Scientist: The target is the PTS system IIB component (L-Asc family) from Dielma fastidiosa, or possibly one domain of it: MLKVMVACGNGMGSSMLIKMKVEAIFKKHQVEAQIDHTSVGDAISSAANYDIILCPLSFEGSFNQGGKTQVIGLQNVLSEAEITEKLKNASIL

The starting antibody Fv is: VH: QVQLQQSGAELVRPGTSVKVSCKASGYISKDDAIEWIKQRPGQGLEWIGVIFPYYDDPNYNEKFRVKATLTADKSSSTAYMQLSSLTSDDSAVYFCARLDKGYWGQGTLVTVSA VL: DIVMTQAAPSVPVTPGESVSISCRSSKSLRPISNKYNLFWFLQRPGQSPQVLIYRGTIRFSGVPDRFSGSGSGTAFTLRISRVEAEDVGVYYCMQEENLPITFGSGTRLEIK

Structure prediction before any mutation:
């Protein structure tokens, strides 16, 4: 099962809404995932625990991209089209 | 400061429907979401669901999926909640909120009375 | 659904003293960087709820430092030191780790 982190803002509500959109995309493509959400700062410190990080594009470079963790920056964090395209390009969907 | 302004109190009969509005100050962007919460004495607070007004894209708590219909008009920055087949259990204050911003509307009292 | 339980429906307090309000979840919440997707709200009489604490421990902008959140796993606490008359109201916990979002039943703070 994939472990996915959605990171945005300060972790107050906004990342939960993005998580909700991402959950729908994974369900639509029948891919099982555990999806968590938190602030960008906390996501950076916990990134190694996840297979995939979804974050605003401006923060993509703040993550260490070593090991198994893939970091995917999003220009529009609520865009189903962008999220789906980038997940497909990373061979996740 | 962004504000949420809800429509006024409703006194309605069982078996009918009611529609509550929630107008946001400012314009609606793609990432804006309006959440709806029910408050009844003794039942506490219950999350009804959320809508992204730009997309007119609702998501529901399954408990409310038949009772509530969430819609939006992004041109007027207004979200709506319709409650159908009203019973006394639907008598409550209903809030709209931007939980991600900490904003709550003033609440709309719905009273279902024979 | 994750059930949030506030076992005390009310707590009395003398102004100037401290009080703790407890909240339990039916499922152990997962920490992310030692923080939890848990909120505390205050609803004063006749008003809408207002955010006090998010991420289990972080005060919302403008909230006095006499409010603090703590806890882990299934057990979470809001502590209010030096209680003032304006703190009267109902305190709710809320989880947003998983949908549906769920609230505790509320704890009324009463001045003796």
């Amino acid at each position: 099962m994939l472990k996915v982190m959605v990171a945005c803002g300060n972790g107050m509500g906004s990342s939960m809404l993005i998580k909700m959109k991402v959950e729908a995309i994974f369900k639509k493509h029948q891919v099982e995932a555990q999806i968590d959400h938190t602030s960008v700062g906390d996501a950076i410190s916990s990134a190694a625990n996840y297979d995939i990080i979804l974050c605003p594009l401006s923060f993509e470079g703040s993550f260490n991209q070593g090991g198994k963790t893939q970091v995917i920056g999003l220009q529009n964090v609520l865009s189903e089209a962008e999220i789906t395209e980038k997940l497909k390009n990373a061979s996740i969907l | 400061q962004v504000q949420l302004q809800q429509s006024g109190a409703e006194l309605v009969r069982p078996g009918t429907s009611v529609k509550v509005s929630c107008k946001a100050s400012g314009y609606i962007s793609k990432d804006d979401a309006i959440e709806w919460i029910k408050q009844r004495p003794g039942q506490g607070l219950e999350w009804i669901g959320v809508i992204f007004p730009y997309y007119d894209d609702p998501n529901y708590n399954e408990k409310f999926r038949v009772k509530a219909t969430l819609t939006a008009d992004k041109s007027s920055s207004t979200a709506y909640m319709q409650l159908s087949s009203l019973t006394s259990d639907d008598s409550a204050v209903y809030f709209c909120a931007r939980l991600d911003k900490g904003y709550w509307g003033q609440g709309t009292l719905v009273t279902v009375s024979a | 659904d994750i059930v949030m339980t506030q076992a005390a429906p009310s707590v009395p307090v003398t102004p100037g003293e401290s009080v703790s309000i407890s909240c339990r979840s039916s499922k152990s919440l997962r920490p992310i960087s030692n923080k939890y997707n848990l909120f505390w709200f205050l609803q004063r009489p006749g008003q809408s709820p207002q955010v006090l604490i998010y991420r289990g421990t972080i005060r919302f902008s403008g909230v006095p430092d006499r409010f603090s959140g703590s806890g882990s796993g299934t057990a979470f606490t809001l502590r209010i030191s030096r209680v003032e008359a304006e703190d009267v109201g109902v305190y709710y916990c809320m989880q947003e780790e998983n949908l549906p979002i769920t609230f505790g039943s509320g704890t009324r703070l009463e001045i003796k």

Where does it sit?

Colleague: Numbering runs sequentially along each chain. H: and L: mark heavy and light chain residues, and unprefixed residues are the target's. The antibody covers the loop at Asn10 and Gly11, the helix from Met12 to Lys21, the strand around His37, and nearby Asp42 and Leu78. All structures and binding effects here are computed, not measured. Each design is made from, and compared with, the best so far, called the reference.

Scientist: What does H:p.Asp57Leu/L:p.Ser33Ile do?

Colleague: It is expected to give a weaker binder. In CDR-H2, H:Asp57 forms a salt bridge with Lys21, whereas leucine rests against Leu78. In CDR-L1, isoleucine replaces the serine's hydrogen bonds to Asp42 and Ser45 with packing on Met5, Asp42 and Ser46. The pose shifts, and the added packing apparently cannot repay the polar losses.

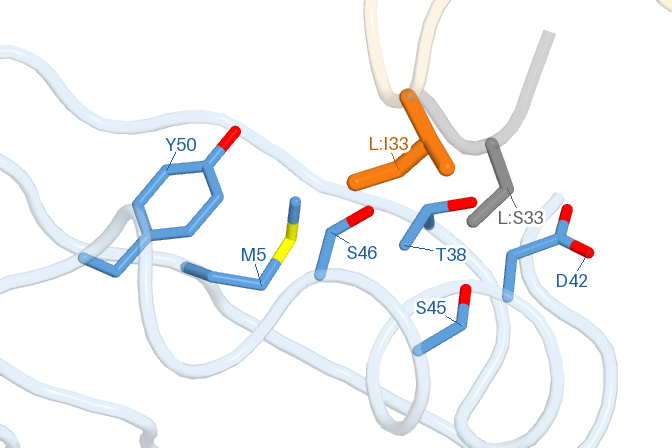
L:p.Ser33Ile near Met5, Asp42 and Ser46, with the old side chain gray, the new one orange and target residues blue. Throughout, dashed lines are the polar contacts of just the one model drawn; some don't hold up in repeat predictions, and the text doesn't count them.

Scientist: And H:p.Lys30His/L:p.Ser33Asp?

Colleague: A weaker binder is expected. Either residue at H:30 only grazes Asn76 and Leu78. L:Asp33 keeps the hydrogen bond to Ser45 but puts a negative charge beside Asp42, so repulsion is a plausible cause.

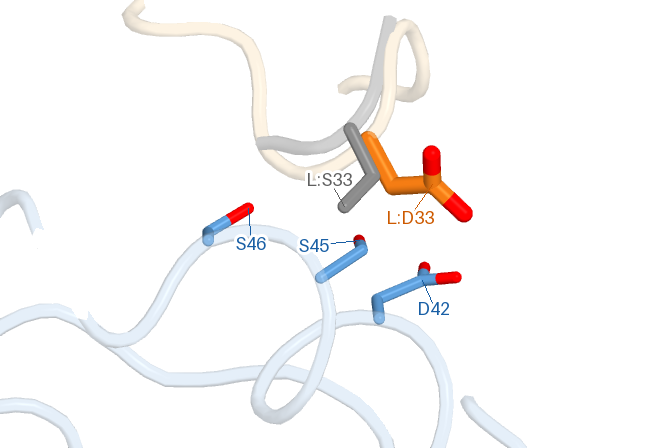
L:p.Ser33Asp with Asp42, Ser45 and Ser46.

Scientist: How about L:p.Ile32Val/L:p.Arg55Tyr?

Colleague: That is expected to be a far weaker binder, and it has no reliable pose. In the reference, L:Ile32 lies against Met5, Asp36 and Thr38, while L:Arg55 in CDR-L2 bonds to Thr38 and pairs with Asp42. Valine is shorter and tyrosine uncharged, so either mutation could be responsible.

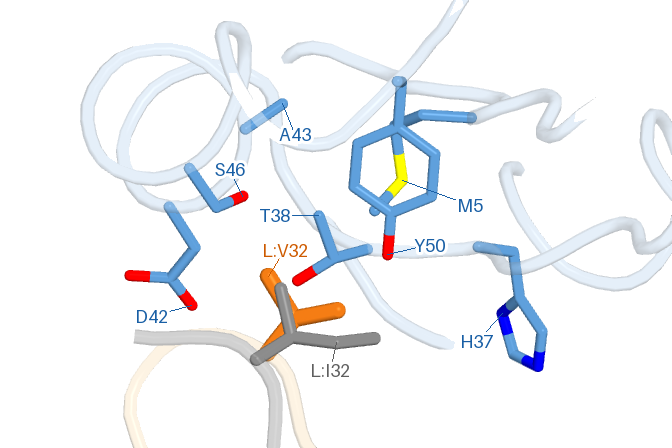
L:p.Ile32Val near Met5, Thr38 and Asp42.

Scientist: What happens with H:p.Lys101Gly/L:p.Arg30Gln?

Colleague: We expect a weaker binder. Lysine and glycine at H:101 both hardly reach the target. Neutral L:Gln30 loses the arginine's salt bridge to Asp36 and its contact with Gln34, which may matter, though the pose also moves.

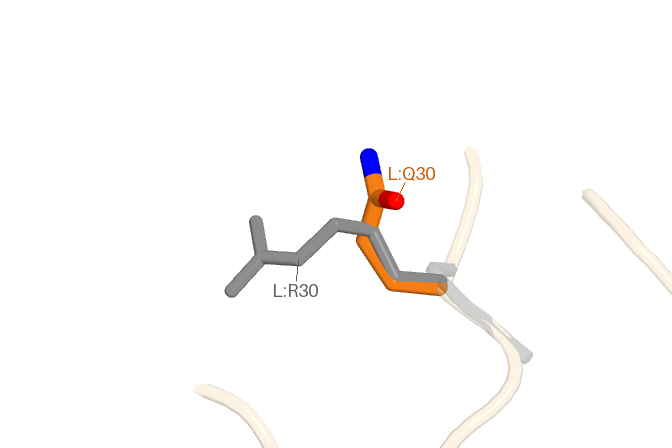
L:p.Arg30Gln, with the old binder overlaid on the new pose and no target residue close enough to draw.

Scientist: And L:p.Ile32Arg/L:p.Asn37Asp?

Colleague: The expectation is a much weaker binder, with a pose too uncertain to read. The mutations put charges where L:Ile32 packs against Met5 and where L:Asn37 hydrogen-bonds to His37. Both spots may be poor homes for a charge.

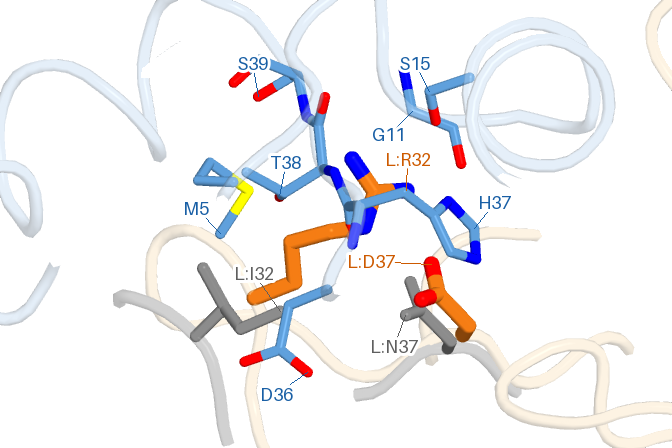
L:p.Ile32Arg/L:p.Asn37Asp overlaid on the earlier pose, near Met5, Asp36 and His37.

Scientist: What about L:p.Glu96Asp, in CDR-L3?

Colleague: It is expected to be a stronger binder and becomes the reference. The shorter acid keeps a backbone hydrogen bond to His37, but stops packing on it and loses the bond to Gly13. Elsewhere, H:Tyr55 gains contact with Leu78. These contacts do not clearly explain the improvement.

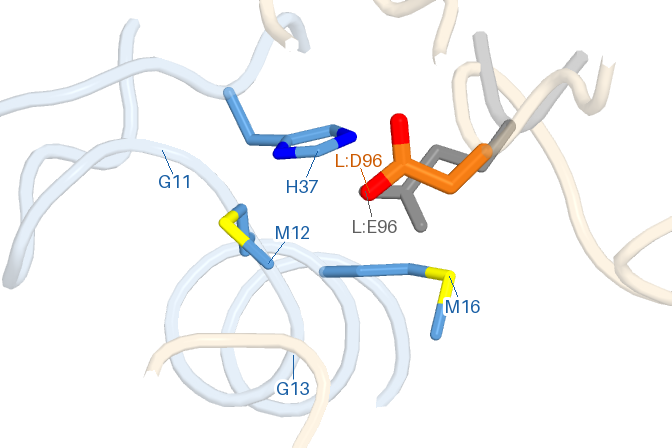
L:p.Glu96Asp with Gly13 and His37.

Scientist: How does H:p.Asp57Glu/L:p.Pro31Gln fare?

Colleague: The pair is expected to make a weaker binder. H:Glu57 lies against Leu78 and misses the aspartate's salt bridge to Lys21. Neither residue at L:31 holds a steady contact, and neighbouring L:Ser33 lets go of Asp42. Either lost polar contact could contribute.

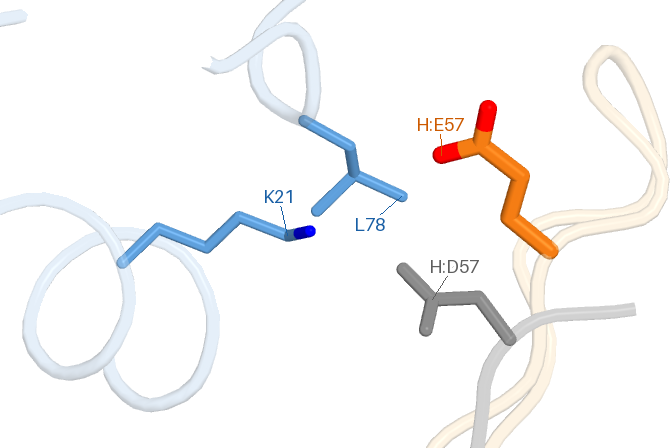
H:p.Asp57Glu with Lys21 and Leu78.

Scientist: And H:p.Ala33Ser, in CDR-H1?

Colleague: This design is expected to be a weaker binder. Alanine just brushes Leu17, and serine just brushes Ser14. The contacts say little, though a hydroxyl without a partner may be costly here.

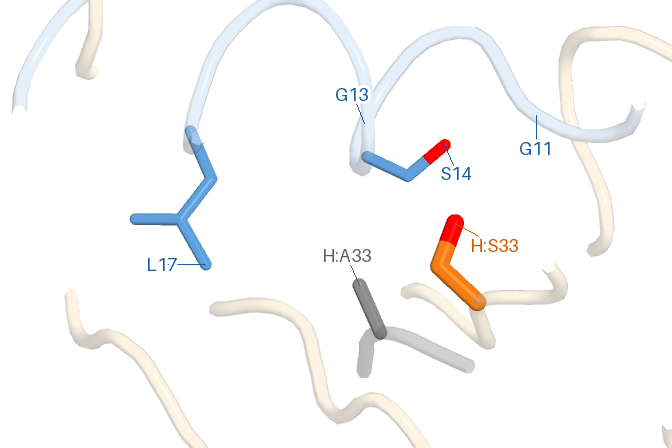
H:p.Ala33Ser near Ser14 and Leu17.

Scientist: What does L:p.Arg30Gln/L:p.Tyr54Leu give?

Colleague: An expected weaker binder. The salt bridge from L:30 to Asp36 disappears again. At framework position L:54, leucine keeps the tyrosine's contact with Met12 and adds Asn10. The lost bridge is a suspect, but it is never removed by a lone mutation.

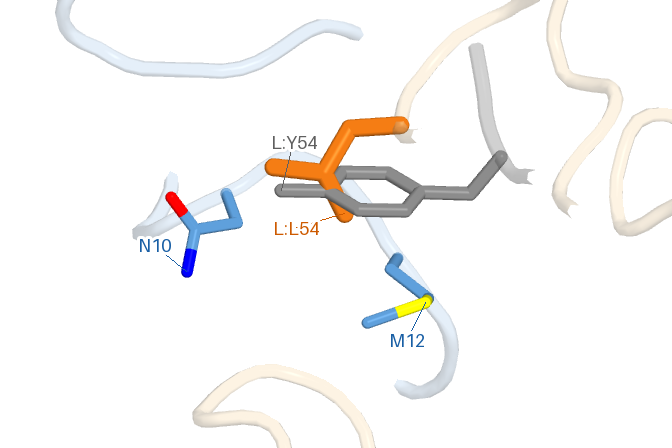
L:p.Tyr54Leu with Asn10 and Met12.

Scientist: And H:p.Leu99Tyr/L:p.Asn37Phe?

Colleague: A far weaker binder is expected. H:99 stays at the fringe of Met12. L:Phe37 packs against Met12, His37 and Thr38 but cannot make the asparagine's hydrogen bonds. The pose shifts and H:Asp57 loses Lys21, perhaps because the rings need too much room.

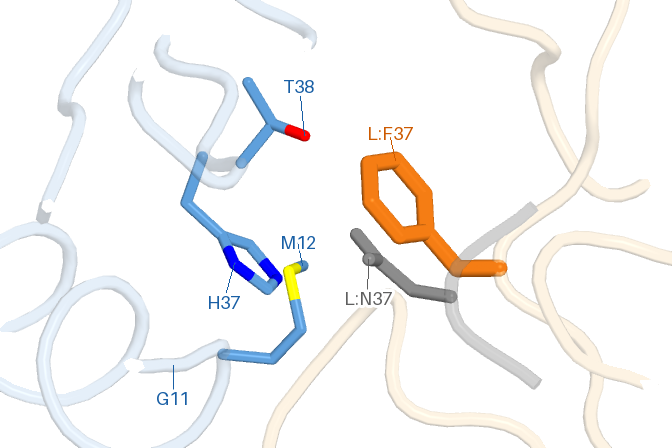
L:p.Asn37Phe with Met12, His37 and Thr38.

Scientist: How about H:p.Lys101Arg/L:p.Pro31Gln/L:p.Glu97Gln?

Colleague: Together they are expected to make a stronger binder, and all three carry forward. H:Arg101 in CDR-H3 hydrogen-bonds to Asn10, and L:Gln31 touches Asp36 and bonds to the His37 backbone, where neither predecessor has a steady contact. L:Gln97 retains a backbone bond to Lys19. The pose shifts, giving up the salt bridges to Lys21 and Asp36. The new hydrogen bonds may compensate, but no single mutation can take the credit.

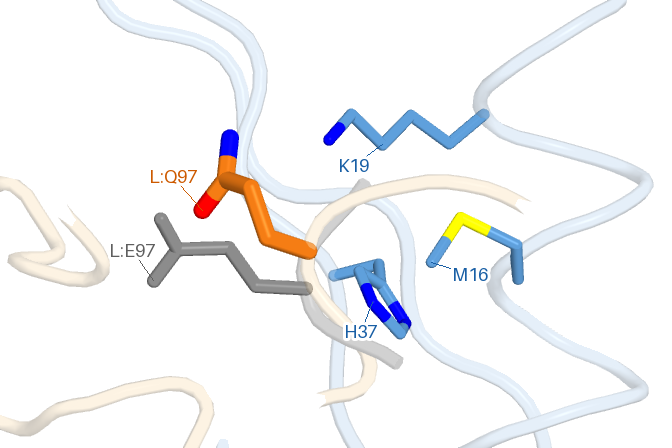
L:p.Glu97Gln with Met16, Lys19 and His37.

Scientist: What comes of H:p.Asp100Met/L:p.Asn98Leu?

Colleague: We expect a weaker binder. H:Asp100 nestles against Asn10, Gly11 and Met12 and bonds to the Gly11 backbone, while methionine keeps only Met12. L:98 is marginal with either residue. The loop's exposed backbone may prefer a compact polar neighbour.

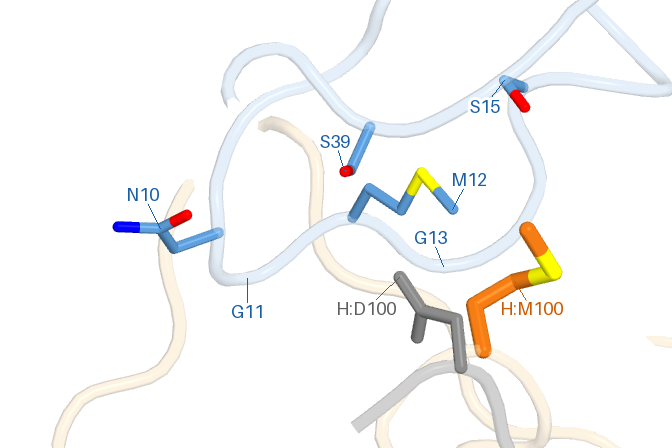
H:p.Asp100Met with Asn10, Gly11 and Met12.

Scientist: And H:p.Asp57Glu/L:p.Leu99Phe?

Colleague: This is expected to be a stronger binder, so it becomes the reference. In the current pose H:Asp57 contacts only Leu78, and the longer glutamate also reaches Lys21. L:Phe99 adds Leu17 to the leucine's contacts with Met16 and Met20, a hydrophobic face well suited to a ring. Either may help. Glutamate misses Lys21 in the earlier design, so its value probably depends on context.

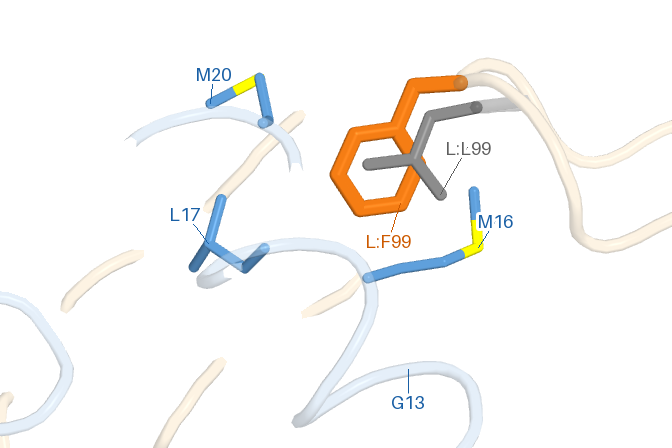
L:p.Leu99Phe with Met16, Leu17 and Met20.

Scientist: What about L:p.Asn37Leu?

Colleague: It is expected to yield a much weaker binder. The asparagine now only skims His37, whereas leucine packs on it. Elsewhere, H:Asp100 loses Gly11 and H:Asp31 its bond to Ser14, although L:Arg30 regains Asp36. Direct contacts do not explain so large a drop, and the asparagine may help shape CDR-L1.

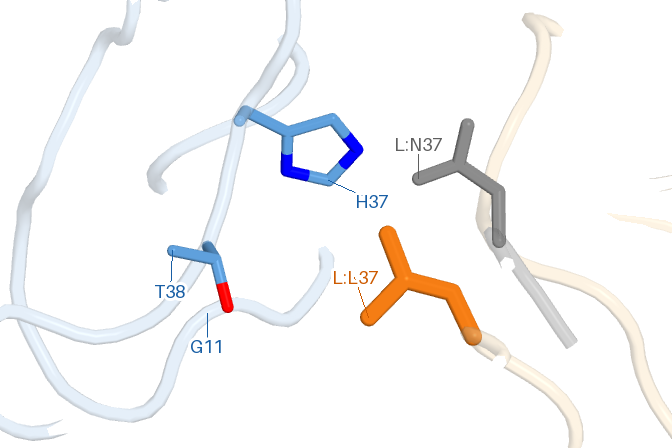
L:p.Asn37Leu with Gly11, His37 and Thr38.

Scientist: And H:p.Phe52Val/L:p.Lys35Ala?

Colleague: A stronger binder is expected, and both mutations are kept. H:Val52 retains Ser14 and Leu78 but loses Leu17. L:Ala35 gives up the lysine's salt bridge to Asp42 and hydrogen bond to Ser46, while H:Ala33 moves from Ser14 to Gly13. Smaller side chains might ease the fit, but the contacts leave the gain unexplained.

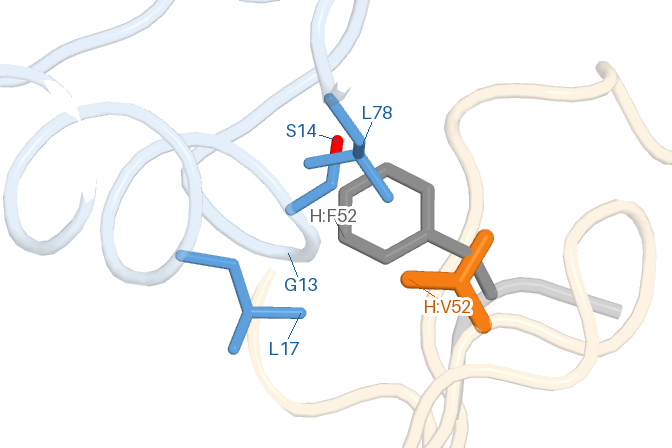
H:p.Phe52Val with Ser14, Leu17 and Leu78.

Scientist: How does H:p.Tyr55Phe/H:p.Asp100Ser do?

Colleague: It is expected to be about as strong a binder as the reference, which stays. H:Phe55 packs on Asn76 and Leu78 as tyrosine does, suggesting the hydroxyl is dispensable. H:Ser100 touches Asn10 in place of Gly11 and Met12, so a charge there may be optional.

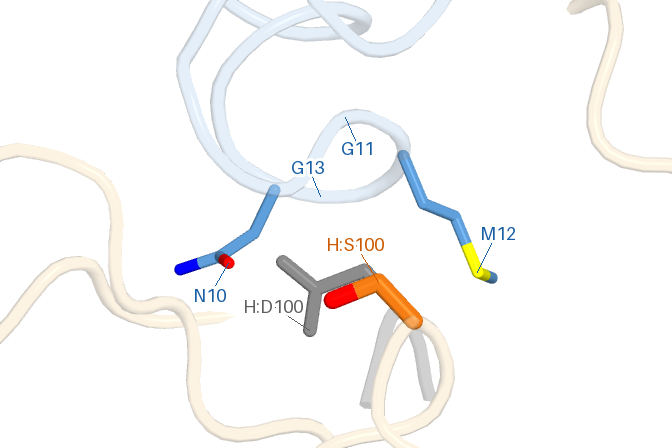
H:p.Asp100Ser with Asn10, Gly11 and Met12.

Scientist: Which design is best overall?

Colleague: The one combining H:p.Phe52Val/H:p.Asp57Glu/H:p.Lys101Arg with L:p.Pro31Gln/L:p.Lys35Ala/L:p.Glu96Asp/L:p.Glu97Gln/L:p.Leu99Phe. It is expected to be a far stronger binder than the start, and its interface is confidently predicted. Its sequence is: VH: QVQLQQSGAELVRPGTSVKVSCKASGYISKDDAIEWIKQRPGQGLEWIGVIVPYYDEPNYNEKFRVKATLTADKSSSTAYMQLSSLTSDDSAVYFCARLDRGYWGQGTLVTVSA VL: DIVMTQAAPSVPVTPGESVSISCRSSKSLRQISNAYNLFWFLQRPGQSPQVLIYRGTIRFSGVPDRFSGSGSGTAFTLRISRVEAEDVGVYYCMQDQNFPITFGSGTRLEIK

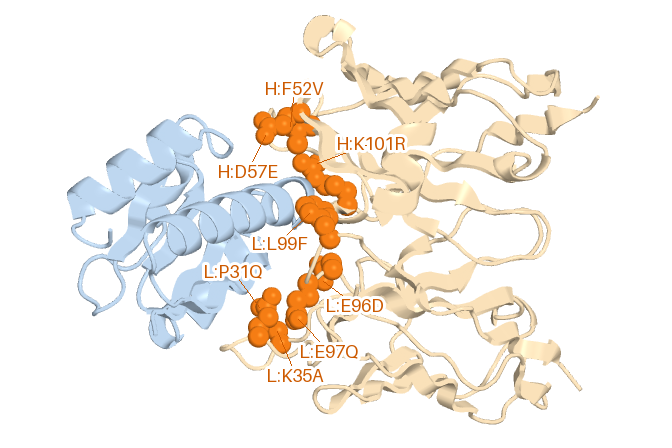
The final complex, with the target pale blue, the binder pale orange and side chains that differ from the start as orange spheres.

Scientist: So what does this target want from a binder?

Colleague: The predictions favor hydrophobic cover for the helix and Leu78, surrounded by polar contacts. L:Phe99 covers Met16, Leu17 and Met20, L:Phe39 meets Met12, and H:Val52 and a ring at H:55 meet Leu78. Opposite charges pair H:Glu57 with Lys21 and L:Arg55 with Asp42. The Asn10 loop suits H:Arg101 and a small polar residue at H:100. Along the strand, L:Gln31, L:Ile32 and L:Asp96 make backbone-mediated hydrogen bonds with Asp36 and His37.

Only three mutations stand alone, and they favor aspartate at L:96, alanine at H:33 and especially asparagine at L:37, where every design with a replacement is predicted to be far weaker. Less certainly, the predictions argue against an acid beside Asp42, methionine at H:100, and replacing L:Ile32 or L:Arg55. They also suggest that a salt bridge's worth depends on the pose, since the best design does without those from L:30 and L:35.